The target is a protein from Gimesia that contains a histidine kinase dimerisation/phosphoacceptor domain, and the sequence used here may be just one domain of it. The binding site is mostly helical, with a short stretch of loop, and mixes hydrophobic side chains with polar and charged ones.

Target sequence: MTQTHQADDFEFAQEVRKTCHQLNNFLTVLRCQHDYLGVLPSAEIKAELVSVLKDLDPLVESAASQIRELSTKCNTLLEGTQKQ

The starting binder, a 126-residue nanobody: EVQLVESGGGVVQPGGSLRLSCAASGFTFEIVNDYWYRQAAGIERELIASISADGSTKYVDSVKGRFTISRDNSENTMYLQMNSLRAEDTGLYYCARLVWEPDEDDPGIKGPKVYWGQGTLVTVSS

Structure prediction before any mutation:
């Protein structure tokens, strides 16, 4: 096993861990906002939903970006394996 | 380091009162909401009260009129005043805080994050 392969595996594992941490944060925020909406009077839900969706936008963007990057790396690895 | 620490839990008789504290430290970020959650044995954690950045409060029906959430920004502490306690109020009580914090890789971009305390035990028993 070459040092280049070990460094690539380590970097990939760190990228996966970072993506998992970001997804876990997204799920936690989503859970808290879901719970919050559940205790609101009906008259307040529409306005607060707009605020909740605004709060979630950056997490959706971050998760989509990270998943796209990971998917690209996975496709590159699978293409390399296929050429073997 | 960002931390939330609950205190004030204990054993109390039905009809009694307790005041829980949640001391916040290391927070330099914009607060969106503070929360109190509770978890009884064998049950999923449930939200019971929230207080927003502007001080607006919300409660679940089962605690309305008995519990009061408040926050003292000068002491970086939020509170849950619990009155007229019942046996079904027994459980582990957690505070949580939703903040906007700068992204680690691009500090000009902010995103929401939730922090949790470790919990404080409340037992209502005759």
């Amino acid at each position: 096993m070459t040092q280049t392969h070990q460094a690539d595996d380590f970097e990939f594992a760190q990228e996966v861990r970072k993506t998992c941490h970001q997804l876990n944060n997204f799920l936690t925020v989503l859970r808290c906002q879901h719970d919050y909406l559940g205790v609101l009077p009906s008259a307040e839900i529409k306005a607060e939903l707009v605020s909740v969706l605004k709060d979630l936008d950056p997490l959706v963007e971050s998760a989509a970006s990270q998943i796209r990057e990971l998917s690209t790396k996975c496709n590159t690895l699978l293409e390399g394996t296929q050429k073997q | 380091e960002v931390q939330l620490v609950e205190s004030g839990g204990g054993v109390v008789q039905p009809g009694g009162s307790l005041r829980l504290s949640c001391a916040a430290s290391g927070f330099t970020f914009e607060i969106v909401n503070d929360y109190w959650y509770r978890q009884a044995a064998g049950i999923e954690r449930e939200l019971i009260a929230s207080i927003s950045a502007d001080g607006s409060t919300k409660y679940v029906d089962s605690v309305k009129g008995r519990f009061t959430i408040s926050r003292d920004n000068s002491e970086n502490t939020m509170y849950l005043q619990m009155n007229s306690l019942r046996a079904e109020d027994t459980g582990l009580y957690y505070c949580a805080r939703l903040v906007w914090e700068p992204d680690e890789d691009d500090p000009g971009i902010k995103g929401p994050k939730v922090y949790w305390g470790q919990g404080t035990l409340v037992t209502v028993s005759s």

Residues are numbered sequentially along each chain, not by an antibody scheme. Every structure here was predicted, and every verdict on binding was computed from those structures rather than measured.

In the starting model, the nanobody's CDR3 loop lay against target N25, T28, V29, C32, D55, P58 and L59 and formed a salt bridge with target K18. CDR1 and the framework together met target C32, D35 and V39, while CDR2 reached target L40 and E44. Each step made one or two swaps in the incumbent, the best binder so far, and was judged against it.

The first step was L98->V in CDR3: a far worse binder, by prediction. The leucine had rested against target V29, and with valine the complex could no longer be modelled reliably. Valine is also hydrophobic but is a carbon shorter and branches nearer the backbone, so it probably could not fill the same space.

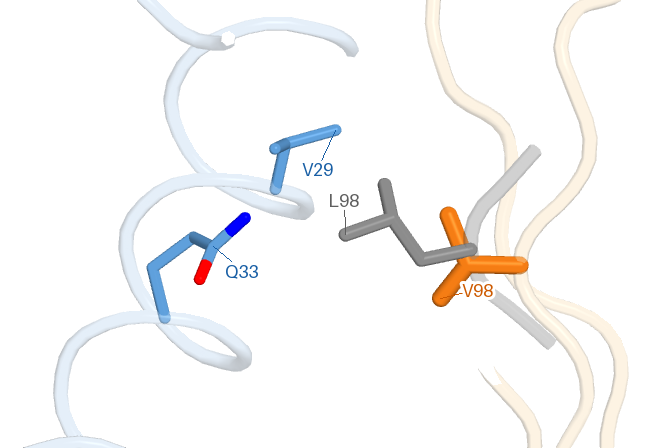
L98->V beside target V29 and Q33, with the old side chain in gray, the new one in orange and target residues in blue. The close-ups each come from a single predicted structure, whose polar contacts are dashed; some don't hold up in repeat predictions, and the text doesn't count them.

With N33->T in place in CDR1, the binder was predicted to match the incumbent. The asparagine had only grazed target Q33 and Y36, and threonine made no lasting contact. Trading small polar residues here apparently mattered little, and the swap was not kept.

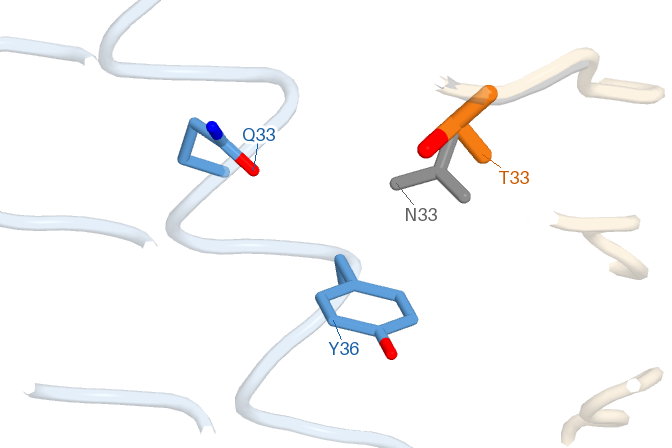
N33->T near target Q33 and Y36.

Computationally, the binder carrying L98->F and G111->S bound less favorably than the incumbent. Binder L98 had touched target V29, while G111, also in CDR3, had no regular partner. The variant had no dependable placement on the target. A rigid ring may fit poorly where leucine sat, but the two swaps cannot be separated.

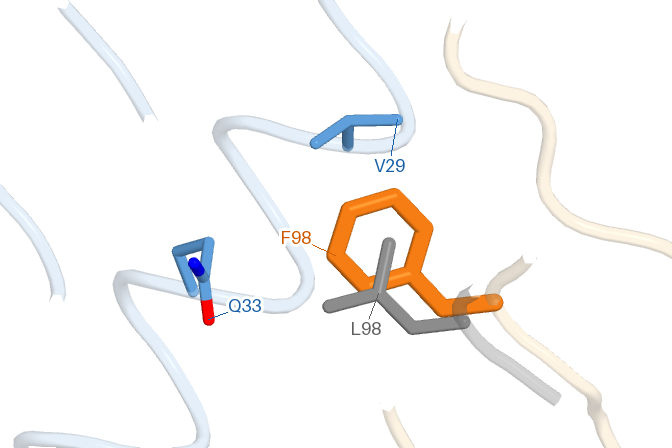
L98->F beside target V29 and Q33.

For the variant with K58->M and V114->M, predicted affinity declined steeply. Binder K58 in CDR2 had leaned on target L40 and formed a salt bridge with E44, while binder V114 in CDR3 nestled against target T28, V29 and C32. No convincing complex emerged. Losing the charge, lengthening the snug valine, or both could have been responsible.

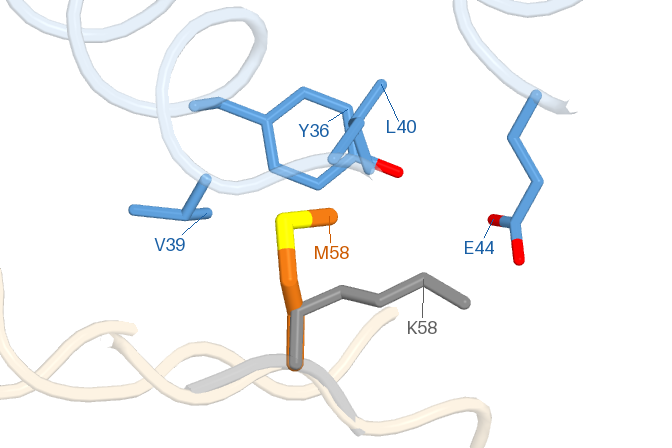
K58->M, laid onto the earlier design's pose, with target Y36, V39, L40 and E44.

Next came P112->L in CDR3: a better predicted binder, and the new incumbent. Like the proline, leucine made a backbone hydrogen bond to target N25 and touched target V29, D55 and L59. The unchanged partners do not explain the gain, though a larger, more flexible hydrophobic side chain may have fitted them more closely.

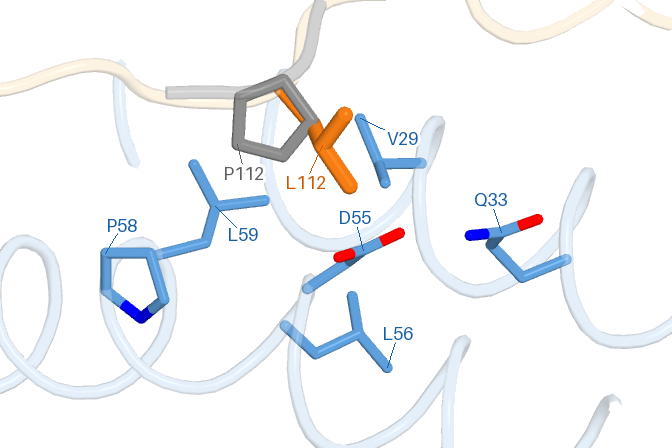
P112->L among target V29, Q33, D55, L56, P58 and L59.

With L98->S in place, the modelled binder fell far short of the incumbent. The contact with target V29 gave way to an uncertain binding position. Small, polar serine presumably offered little to a hydrophobic neighbor.

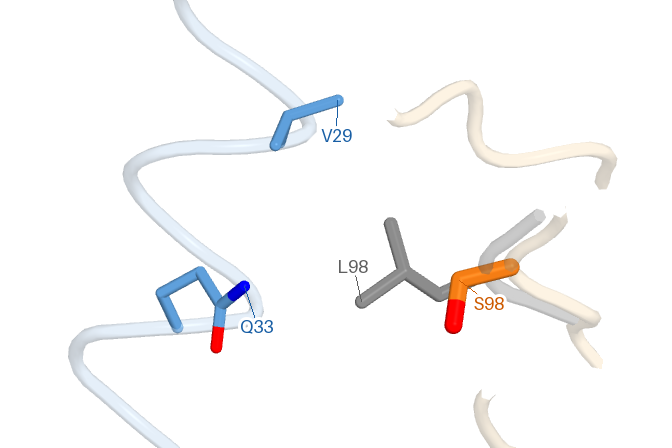
L98->S next to target V29 and Q33.

In the computation, the binder carrying V114->I compared unfavorably with the incumbent. Isoleucine still met target T28, V29 and C32, but binder Y35 lost its contact with target C32. One extra carbon may have been enough to nudge the surrounding interface apart.

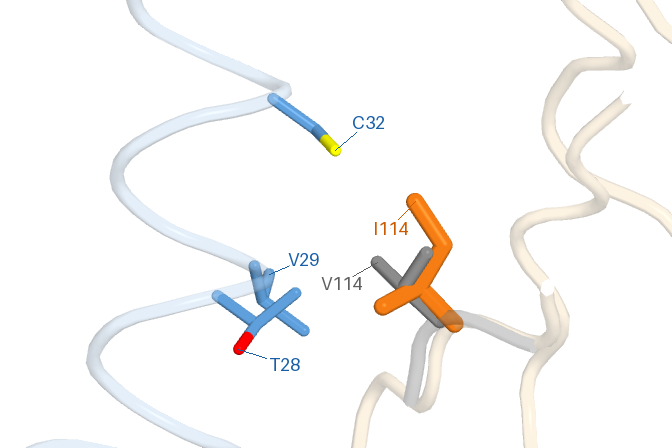
V114->I with target T28, V29 and C32.

For the D103->G variant, predicted affinity held steady. Neither residue at this CDR3 position engaged the target consistently, which is probably why the charge was dispensable. The incumbent kept its aspartate.

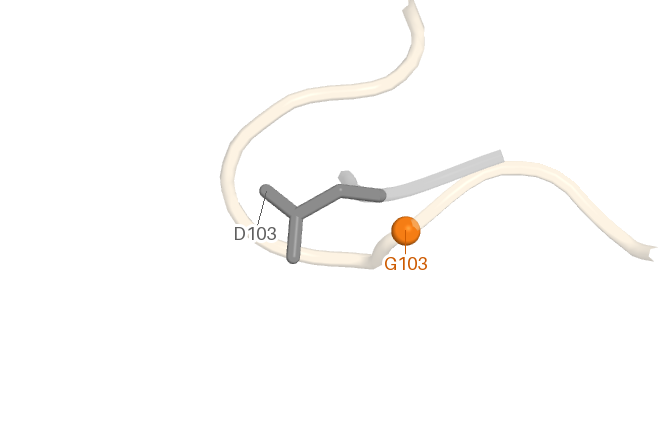
D103->G, with no target residue close enough to be drawn.

Y35->I together with L98->T gave a far worse predicted binder. Binder Y35 in CDR1 had covered target C32, and binder L98 had covered target V29, but the variant could not be placed with any certainty. Both replacements are smaller and branch near the backbone, so either could have left a gap.

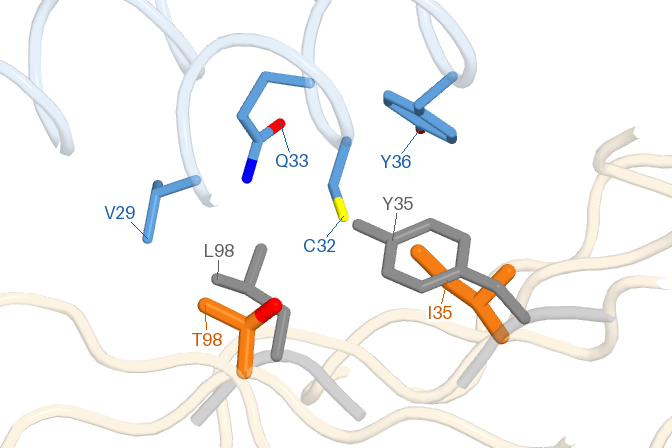
Y35->I and L98->T with target V29, C32, Q33 and Y36.

With V114->Y in place, the binder was predicted to underperform the incumbent by a wide margin. No trustworthy bound arrangement remained. The space that valine occupied against target T28, V29 and C32 was probably too tight for an aromatic ring.

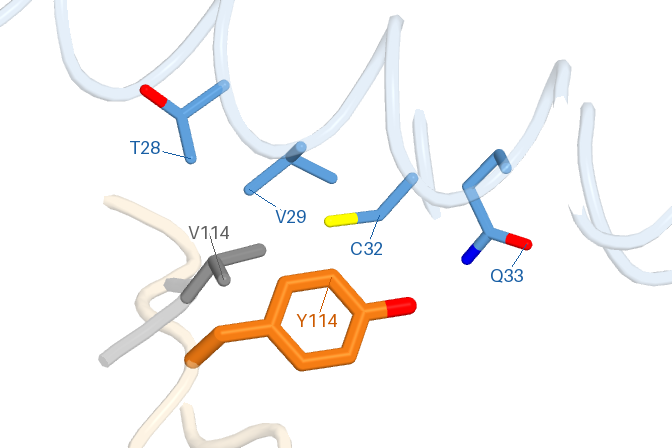
V114->Y beside target T28, V29, C32 and Q33.

Computationally, the binder carrying Y35->W bound more favorably than the incumbent, and it took over. Tryptophan kept the contact with target C32, and binder S50 gained one with target Y36. The broader ring may have covered this part of the helix better and helped nearby residues settle against it.

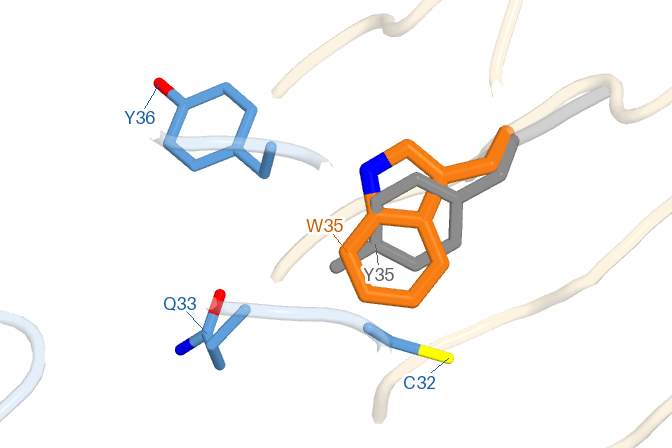
Y35->W with target C32, Q33 and Y36.

For the V114->A variant, computed affinity dropped sharply. The model no longer settled on a clear complex. Alanine lacks the two methyl groups that valine presented to target T28, V29 and C32, so underfilling this spot seemed to be a problem, just as overfilling it was.

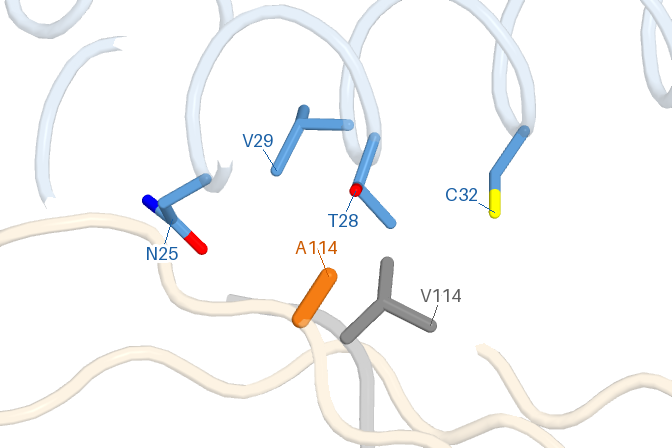
V114->A near target N25, T28, V29 and C32.

Then came L98->Y with D105->Q: a far worse binder in the prediction. The swaps put a bulky ring where leucine had met target V29 and removed the CDR3 charge that paired with target K18. The resulting complex was too uncertain to read. Other results at binder position 98 made tyrosine a suspect, but the salt bridge may also have mattered.

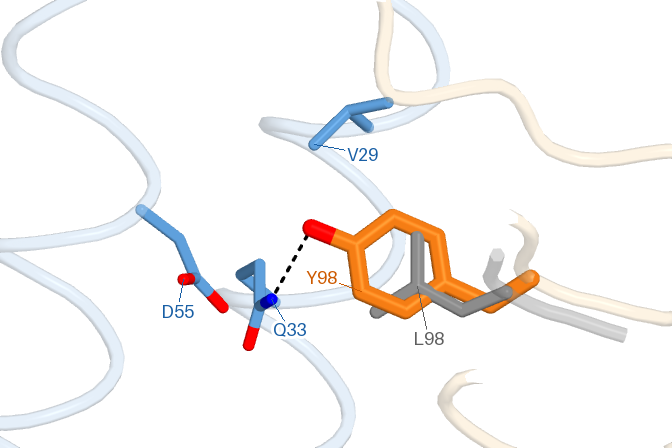
L98->Y with target V29, Q33 and D55.

With V114->W in place, predicted binding lagged far behind the incumbent's. The variant found no well-defined seat on the target, most likely because the largest side chain could not fit where valine had met target T28, V29 and C32.

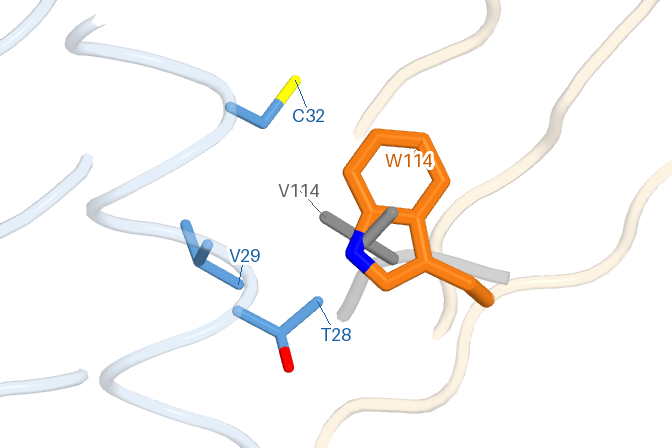
V114->W beside target T28, V29 and C32.

By computation, the binder carrying G111->N bound comparably to the incumbent and did not replace it. Asparagine, like glycine, found no stable partner. Binder K113 lost its contact with target N25 at no apparent cost.

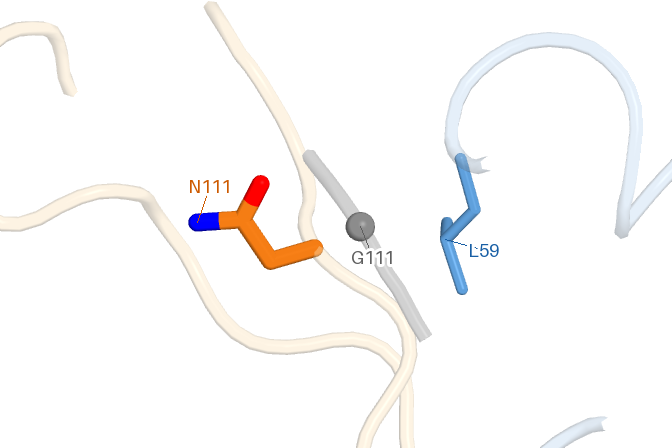
G111->N near target L59.

For the N33->W variant, expected affinity declined a great deal. The asparagine had only brushed target Y36, yet tryptophan left the binding position unresolved. Since threonine had been tolerated, bulk was the likely problem: a residue can contribute little and still have little room to grow.

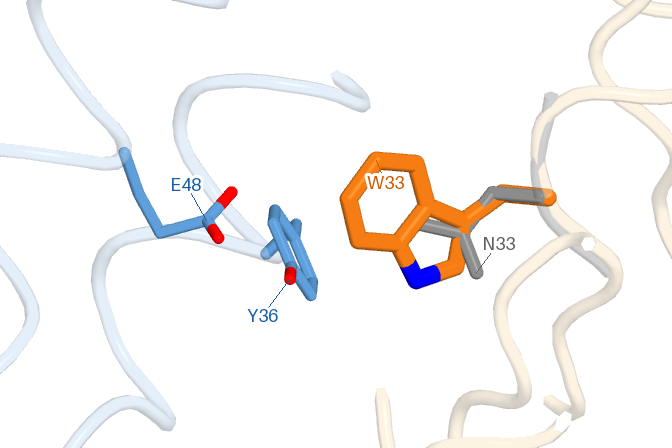
N33->W, laid onto the earlier design's pose, with target Y36 and E48.

W100->R in CDR3 brought no real change in predicted binding. Tryptophan had lain against target D55, whereas arginine formed a salt bridge with it, and binder K113 lost touch with target N25. Charge pairing may have roughly made up for the lost packing. The incumbent stayed.

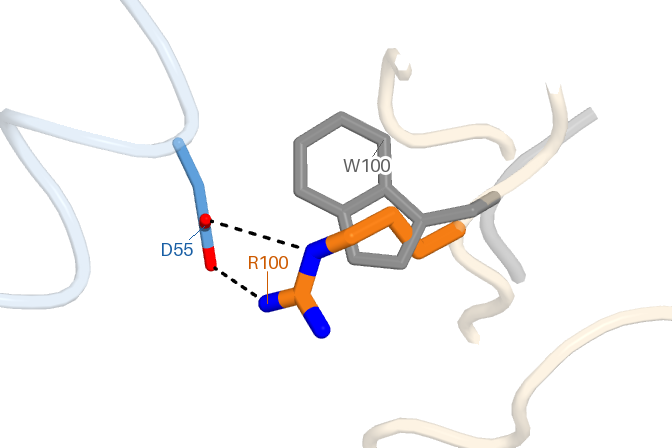
W100->R next to target D55.

With K58->Y and G111->L in place, the binder was predicted to outperform the incumbent, and both swaps were kept. Tyrosine traded the salt bridge with target E44 for a hydrogen bond and spread across target Y36, L40, P41 and E44. Leucine reached target P58, L59 and S62, where glycine had held nothing, while binder K113 lost its contact with target N25. Both swaps added plausible packing, so neither can take the credit alone.

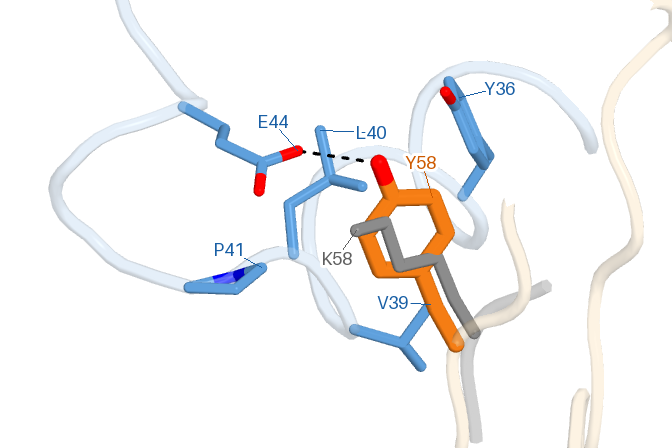
K58->Y with target Y36, V39, L40, P41 and E44.

That variant was the best overall. Carrying Y35->W, K58->Y, G111->L and P112->L, it ranked far above the start in predicted binding, and its interface was modelled with confidence.

Its sequence: EVQLVESGGGVVQPGGSLRLSCAASGFTFEIVNDWWYRQAAGIERELIASISADGSTYYVDSVKGRFTISRDNSENTMYLQMNSLRAEDTGLYYCARLVWEPDEDDPGIKLLKVYWGQGTLVTVSS

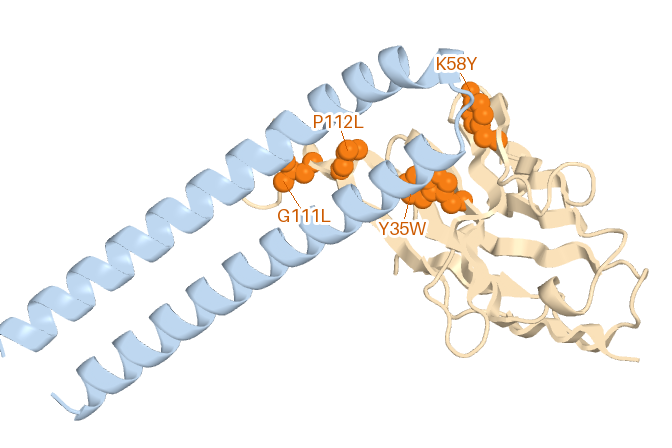
The whole final complex, with the target in pale blue, the binder in pale orange and the side chains that differ from the start as orange spheres.

The predictions favored, above all, a closely sized hydrophobic fit around target T28, V29 and C32. That meant leucine at binder position 98 and valine at 114, since every variant that altered either did worse, whether the replacement was smaller, larger or more polar. Tryptophan was preferred to tyrosine at binder position 35, over target C32 and Y36, and leucine to proline at binder position 112, against target V29 and D55.

Around that core, the predictions favored an aromatic hydrogen-bond donor at binder position 58 together with leucine at 111, covering the target's loop and its P58 and L59 patch. The best model also retained binder Y37, L47 and W116 against the target's helix and the salt bridge from binder D105 to target K18, though none was tested alone. Binder position 100 accepted tryptophan or arginine opposite target D55, and binder position 103 tolerated glycine. The changes to avoid in the binder were a bulky residue at 33 and any resizing of 98 or 114.